# Mutating a minibinder against a Roseivivax DUF4174 domain-containing protein

Target, the DUF4174 domain-containing protein from Roseivivax: MRRLPKWLAPSLIAALLGGAAMAQSDLFRTMPDPAELSNWRWENRLLFVIGGGQDDAAFDDQIERLRADPSGLRDRDLIVFTDPEGRSALSREFDAEGFAVVLVGKDGGVKRRETAPLALDSLYSTIDAMPMRRREMREDD

Starting minibinder: SELTPKEKEILEALKVFNPTEKDIDTFKDIMKEVREKGAENMDDEEFASLFSLVKKVVKRSKEGKEPFEKLKAKMKKYFKDVPRVVKLVDELKV

Here is the predicted structure of the unmutated complex.
């Protein structure tokens, strides 16, 4: 059994998740320029996940949590913008130093800003309390 | 409840973009909430449903700039006493 390389199992898991990650490409995007944000106003809620650089465990944890529930993200019209290096113009406008996660509502206002990974149920509680989200949930009935 | 005359003016301007019956029903529900709360008592998040509906209907229709500016003019007339909302309407783009 020592002849089976340990990397083989992680590679097989990554291959399976690779297909799911490609199907989620419209949910997870690279950071836009600040001027592009108006394109999503009144259409999407935006979640910015900003890393502190190489090997940021908080960044990896946040992305893993988000990837576990793509339907919950889509149902809330979320787009996730990632900046693993934290060096984008928009990350600087959020004044991020190290890991940060920022929620922007459909009105373009910042609703949450955290320096630790955000639990999905906490994220969803914040969104589901919004007046427009309450209307969206009524309209789906 | 019935739309007011000024709300009917907004609806007529919106109809140029061929909203569905569901879109029209959504508009009526939203305007009922605006009337009941008063626009001055609503924040930007509470207006998100109106602007989301307008943006969706206008984008889908492929109509030109002039009908959209007319729609915005009717909206600004309705919200004239609430400068914050007039500014939001001015900033609305498709």
């Amino acid at each position: 059994m020592r002849r089976l390389p340990k990397w083989l199992a992680p590679s097989l898991i990554a291959a399976l998740l690779g297909g799911a990650a490609m199907a989620q490409s419209d949910l997870f995007r690279t950071m836009p320029d600040p001027a592009e944000l108006s394109n999503w106003r009144w259409e999407n809620r935006l979640l910015f996940v900003i890393g502190g650089g190489q090997d940021d465990a908080a960044f990896d944890d946040q992305i893993e949590r988000l990837r576990a529930d793509p339907s919950g993200l889509r149902d809330r019209d979320l787009i996730v913008f990632t900046d693993p290096e934290g060096r984008s113009a928009l990350s600087r406008e959020f004044d991020a130093e190290g890991f940060a996660v920022v929620l922007v509502g459909k009105d373009g206002g910042v609703k949450r800003r955290e320096t630790a990974p955000l639990a999905l149920d906490s994220l969803y509680s914040t969104i589901d309390a919004m007046p427009m989200r309450r209307r969206e949930m009524r309209e789906d009935d | 409840s019935e739309l007011t005359p000024k709300e009917k003016e907004i609806l007529e301007a919106l109809k140029v973009f061929n909203p569905t019956e569901k879109d029209i029903d959504t508009f009526k529900d939203i305007m009922k909430e605006v009337r009941e709360k008063g626009a001055e008592n609503m924040d930007d998040e509470e207006f998100a449903s109106l602007f989301s509906l307008v943006k969706k209907v206008v984008k889908r229709s492929k109509e030109g700039k002039e009908p959209f500016e007319k729609l915005k003019a009717k909206m600004k007339k309705y919200f004239k006493d609430v400068p914050r909302v007039v500014k939001l309407v001015d900033e609305l783009k498709v």

All structures and binding changes here are computed predictions, not measurements.

## Round 1

Binder Asp44 to Asn, in helix 3, leaves predicted binding about equal to that of the parent, the best design so far. The amide still rests on target Asp107 and removes a close pairing of negative charges, but that relief brings no evident gain. The parent stays.

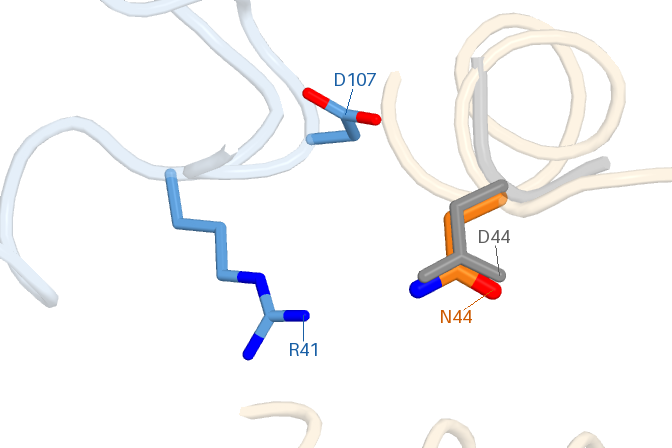
Asp44 to Asn near target Arg41 and Asp107, with the old side chain gray, the new one orange and target residues blue. The close-ups each come from a single predicted structure, whose polar contacts are dashed; some don't hold up in repeat predictions, and the text doesn't count them.

## Round 2

The variant with Ile30 to Gln in helix 2 and Glu45 to Val in helix 3 is predicted to lose much of its affinity. In the parent, Ile30 leans on target Arg135, and Glu45 on target Met130 and Pro131. The variant cannot be placed reliably, so neither mutation can be singled out. Both are dropped.

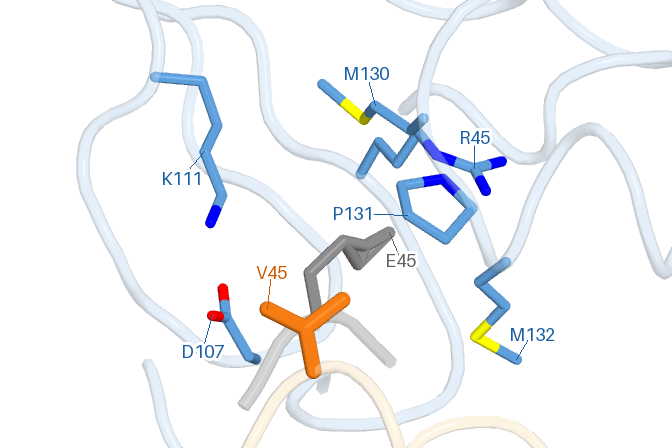
Glu45 to Val among target Asp107, Met130, Pro131 and Met132.

## Round 3

With Glu45 to Asp alone, modelled binding is essentially unchanged. The shorter residue gives up target Met130 and Pro131 and hydrogen bonds through its backbone to target Asp107, whose negative charge remains close. The trade appears even, and the parent stays.

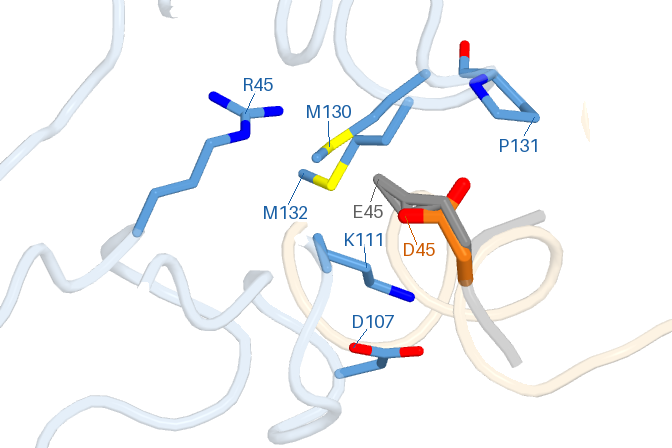
Glu45 to Asp near target Asp107, Met130 and Pro131.

## Round 4

For Phe51 to Lys in helix 3 with Glu91 to Gly in helix 5, predicted binding is far worse than the parent's. The pair removes an aromatic ring from target Trp42 and a salt bridge from target Arg41. Either loss could matter, but the variant's position is too uncertain to tell. Neither mutation is kept.

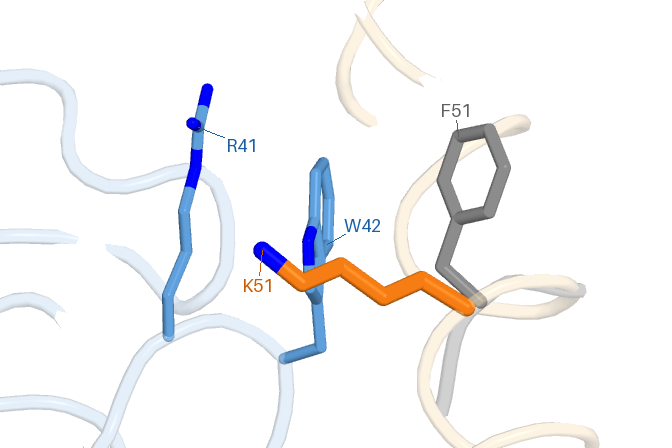
Phe51 to Lys by target Arg41 and Trp42, with the variant laid onto the parent's pose.

## Round 5

The variant with Ala48 to Val in helix 3 and Lys93 to Leu in the final loop loses much of its computed affinity. Ala48 sits against target Trp42 and Met132, while Lys93 only grazes target Ser38. A branched valine may crowd that spot, though no dependable pose emerges to check this. The parent stays.

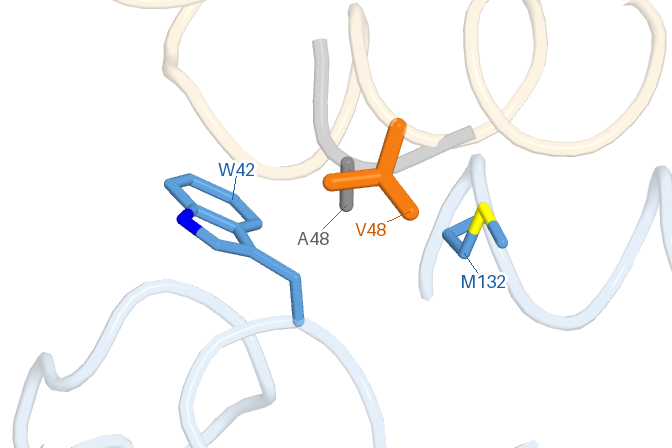
Ala48 to Val beside target Trp42 and Met132.

## Round 6

With Ser49 to Pro, early in helix 3, predicted binding improves on the parent. Serine hardly reaches target Met132 and Arg135, whereas the proline ring rests on both, plausibly adding useful nonpolar contact. Binder Lys55 also gains a hydrogen bond to the backbone of target Ser38, while binder Ile30 leaves target Arg135. This variant becomes the parent.

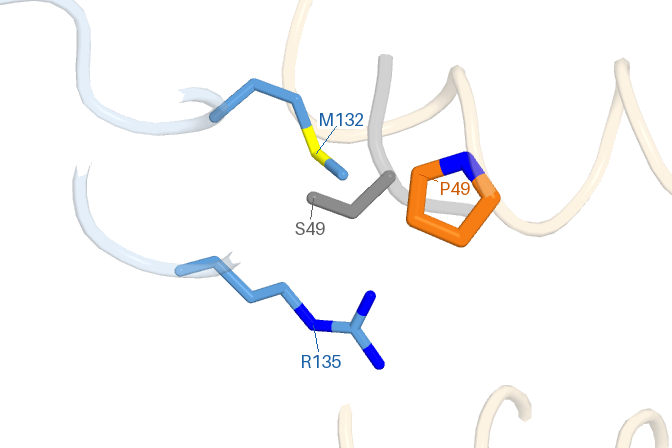
Ser49 to Pro beside target Met132 and Arg135.

## Round 7

For Glu45 to Trp, expected binding is far worse than the parent's. In this parent, Glu45 forms a salt bridge with target Arg45 and touches target Met130 and Met132. The indole lies on target Asp107 and Pro131 instead, and binder Asp44 and Glu46 lose their contacts, suggesting that its bulk displaces its neighbours. It is dropped.

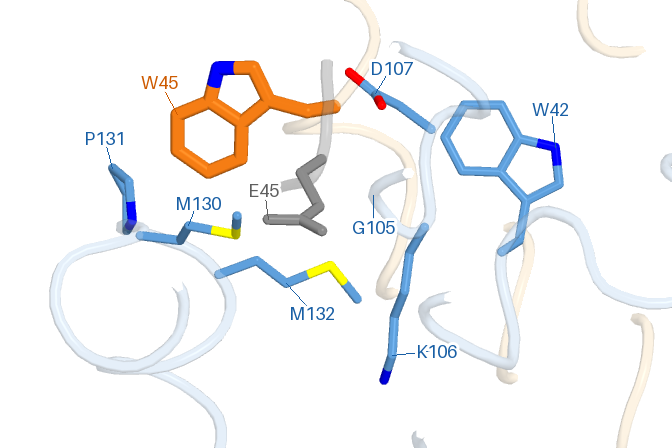
Glu45 to Trp among target Asp107, Met130, Pro131 and Met132.

## Round 8

The variant with Thr26 to Glu in helix 2 and Glu45 to Asp is predicted to gain affinity. Position 26 has no stable contact before or after. Asp45 trades the salt bridge with target Arg45 for one with target Lys111, and hydrogen bonds to the backbone of target Lys106 and Asp107. These bonds may help, but Asp45 alone was neutral before Pro49 arrived, so the credit is uncertain. Both mutations carry forward.

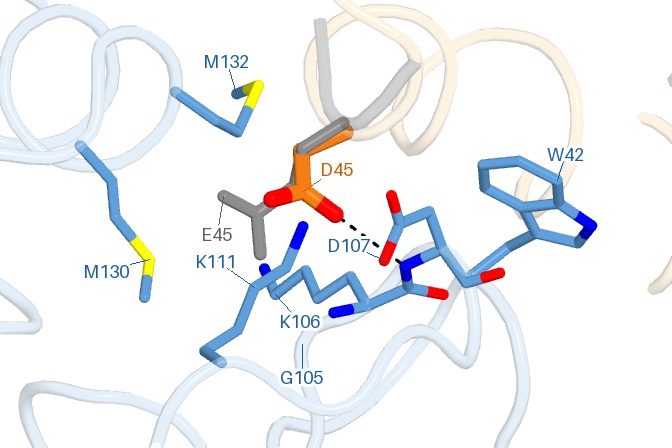
Glu45 to Asp near target Lys106, Asp107, Lys111 and Met132.

## Round 9

With Pro49 to Tyr and Leu92 to Glu, the latter in the final loop, modelled binding weakens sharply. Tyr49 keeps target Met132 and adds Arg135, and Glu92 hydrogen bonds to target Trp42, which leucine only brushed. These contacts do not explain the decline, though losing proline's rigidity or placing a charge beside the indole might. The parent stays.

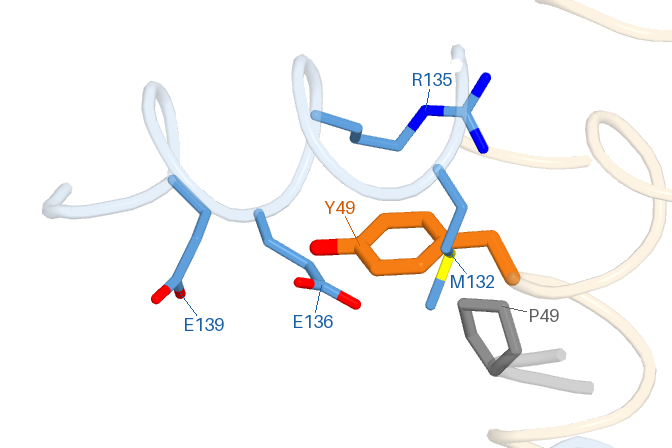
Pro49 to Tyr near target Met132, Arg135 and Glu139.

## Round 10

For Glu46 to Ile with Phe47 to Arg, both in helix 3, predicted binding falls far below the parent's. Glu46 lay against target Pro131 and Met132, and Phe47 skimmed target Trp42. Neither replacement holds a contact, and the binder shifts on the target. Lost packing or a disturbed helix could be responsible. Both are discarded.

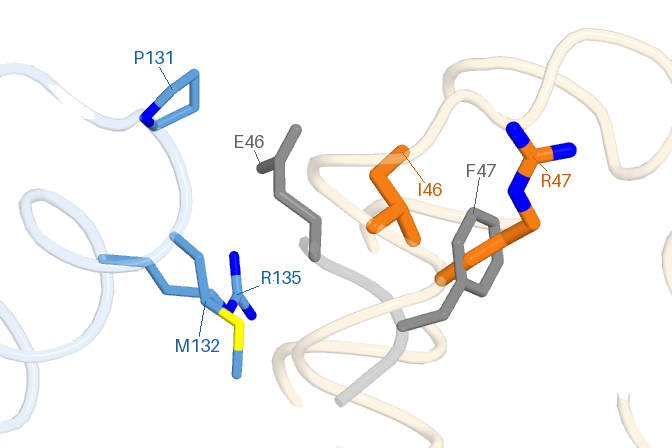
Glu46 to Ile and Phe47 to Arg, with target Pro131, Met132 and Arg135.

## Round 11

The variant with Asp44 to Asn and Phe47 to Leu gains computed affinity. Asn44 stays on target Asp107 without the charge repulsion, and Leu47 makes no lasting contact. Nearby, binder Asp45 gains a hydrogen bond to the backbone of target Met132, Ala48 regains that methionine, and Pro49 regains target Arg135. Helix 3 may be seated better, but Asn44 was neutral on the starting design and Leu47 is untested alone. The pair enters the parent.

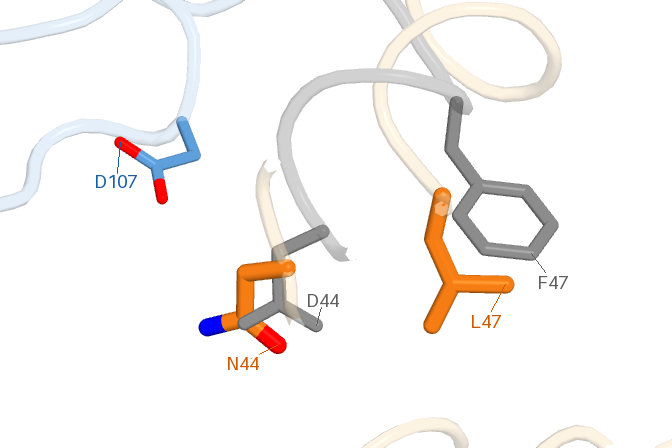
Asp44 to Asn and Phe47 to Leu, with target Asp107.

## Round 12

With Phe51 to Tyr and Lys55 to Tyr, both in helix 3, expected binding is greatly weakened. Tyr51 still lies on target Trp42. Lys55 had hydrogen bonded to the backbone of target Ser38, Asn39 and Arg41 and formed a salt bridge with target Glu43. Tyr55 touches Trp42 and hydrogen bonds to Glu43, but cannot reproduce that charged network. This is the likelier cause, although it is not isolated. The parent stays.

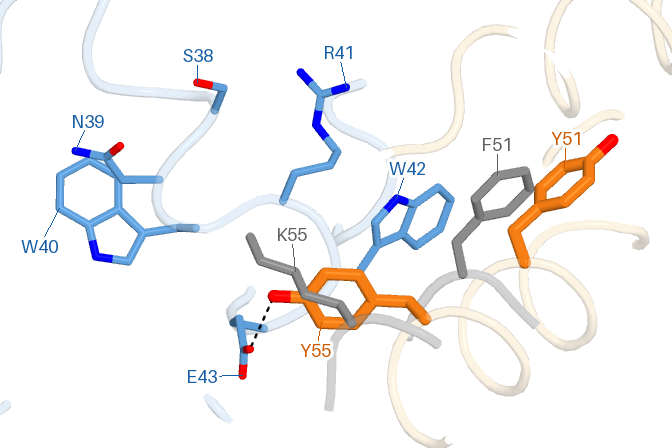
Phe51 to Tyr and Lys55 to Tyr along target Ser38 through Glu43.

## Round 13

For Glu26 to His with Ser52 to Gly in helix 3, predicted binding is worse than the parent's. His26 touches target Glu139 without glutamate's repulsion. Gly52 loses serine's hydrogen bond to the backbone of target Trp42 and most of its packing there. That loss, with glycine's poor fit in helices, may outweigh any relief. Neither is kept.

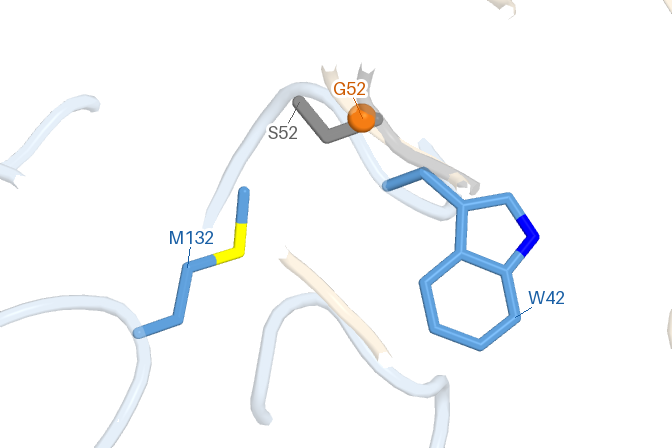
Ser52 to Gly near target Trp42 and Met132.

## Round 14

The variant with Ala48 to Leu and Glu91 to Phe is predicted to lose much of its affinity. Leu48 keeps target Trp42 and Met132 and adds Lys106, but binder Asn44, Asp45 and Glu46 each lose a contact, which suggests crowding. Phe91 forfeits the salt bridge with target Arg41 and finds no substitute. Either could contribute, and the parent stays.

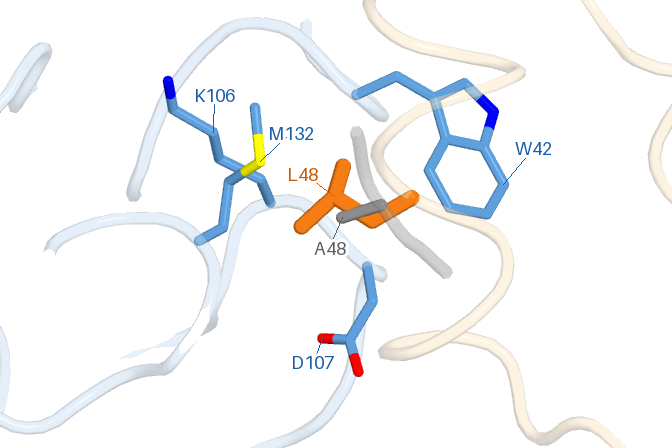
Ala48 to Leu among target Trp42, Lys106, Asp107 and Met132.

## Round 15

With Asn44 to Phe and Glu46 to Met, modelled binding weakens severely. Phe44 still meets target Asp107, a poor partner for a nonpolar ring, and Met46 lets go of target Pro131. Binder Asp45 and Lys55 also lose hydrogen bonds to the target backbone, so the disturbance seems to spread along helix 3. Both are dropped.

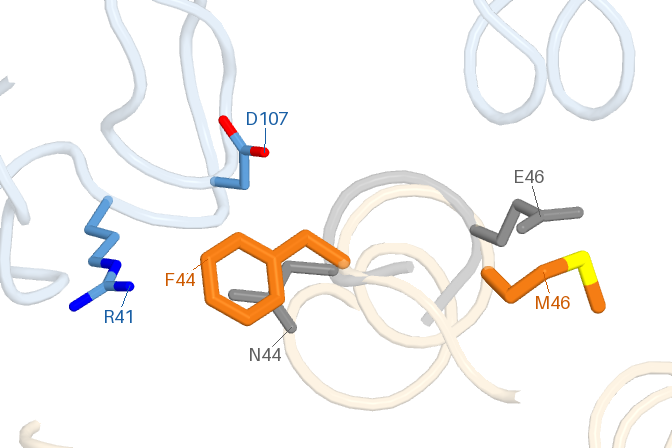
Asn44 to Phe and Glu46 to Met, with target Arg41 and Asp107 and the parent laid onto the new pose.

## Round 16

For Glu26 to Asn with Asp45 to Glu, predicted binding roughly matches the parent's. Asn26 touches target Glu139 without a charge conflict. Glu45 exchanges hydrogen bonds with target Asp107 and Met132 for a salt bridge with target Lys111 and broader packing, including target Met130 and Pro131. The changes appear to balance, and the parent stays.

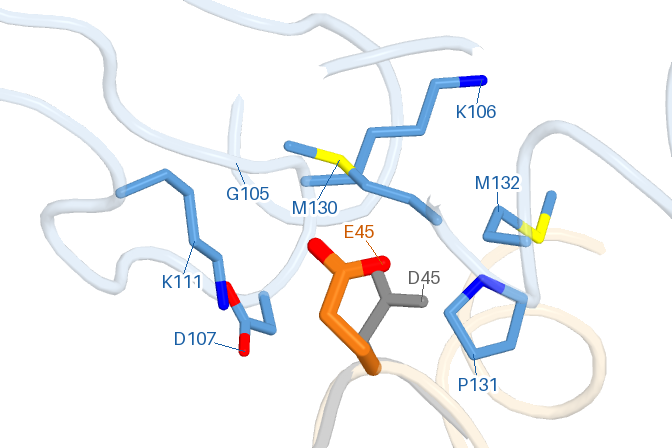
Asp45 to Glu among target Asp107, Lys111, Met130, Pro131 and Met132.

## The final design and what the target favors

The best design comes from round 11 and carries Thr26 to Glu, Asp44 to Asn, Glu45 to Asp, Phe47 to Leu and Ser49 to Pro. Its predicted binding is far better than the starting design's, and its interface is modelled with confidence.

Final sequence: SELTPKEKEILEALKVFNPTEKDIDEFKDIMKEVREKGAENMDNDELAPLFSLVKKVVKRSKEGKEPFEKLKAKMKKYFKDVPRVVKLVDELKV

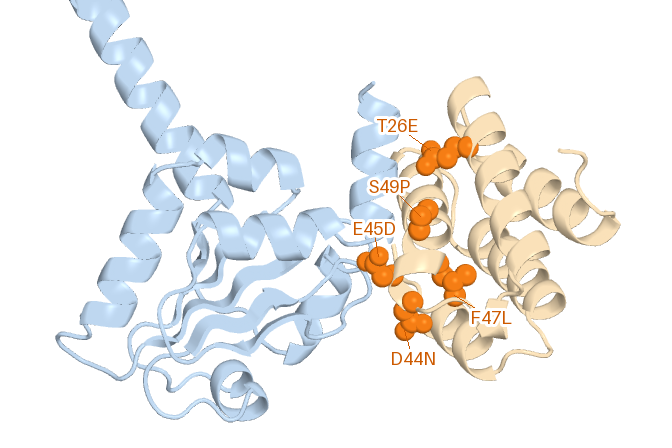
The final complex, with the target pale blue, the binder pale orange and side chains that differ from the start as orange spheres.

The predictions favor a binder whose helix 3 fits closely against target Trp42 and Met132, with a small Ala48, a compact Pro49 and an aromatic Phe51. Leu88 from helix 5 also covers Trp42. Around this patch they favor polar partners for the target's loop: Ser52 for the Trp42 backbone, Lys55 for the nearby backbone and Glu43, Lys59 for Glu43, and Glu91 for Arg41.

Near target Asp107, binder position 44 accepts Asn or Asp and position 45 accepts Asp or Glu, while Glu46 rests on target Pro131. Removing like-charge pairs is no guarantee of a predicted gain.

The predictions argue against tryptophan at binder position 45. More tentatively, since these mutations come only in pairs, they disfavor larger residues at 48 and 49, nonpolar ones at 44 and 46, charges at 47 and 51, and giving up the polar bonds of Ser52, Lys55 or Glu91.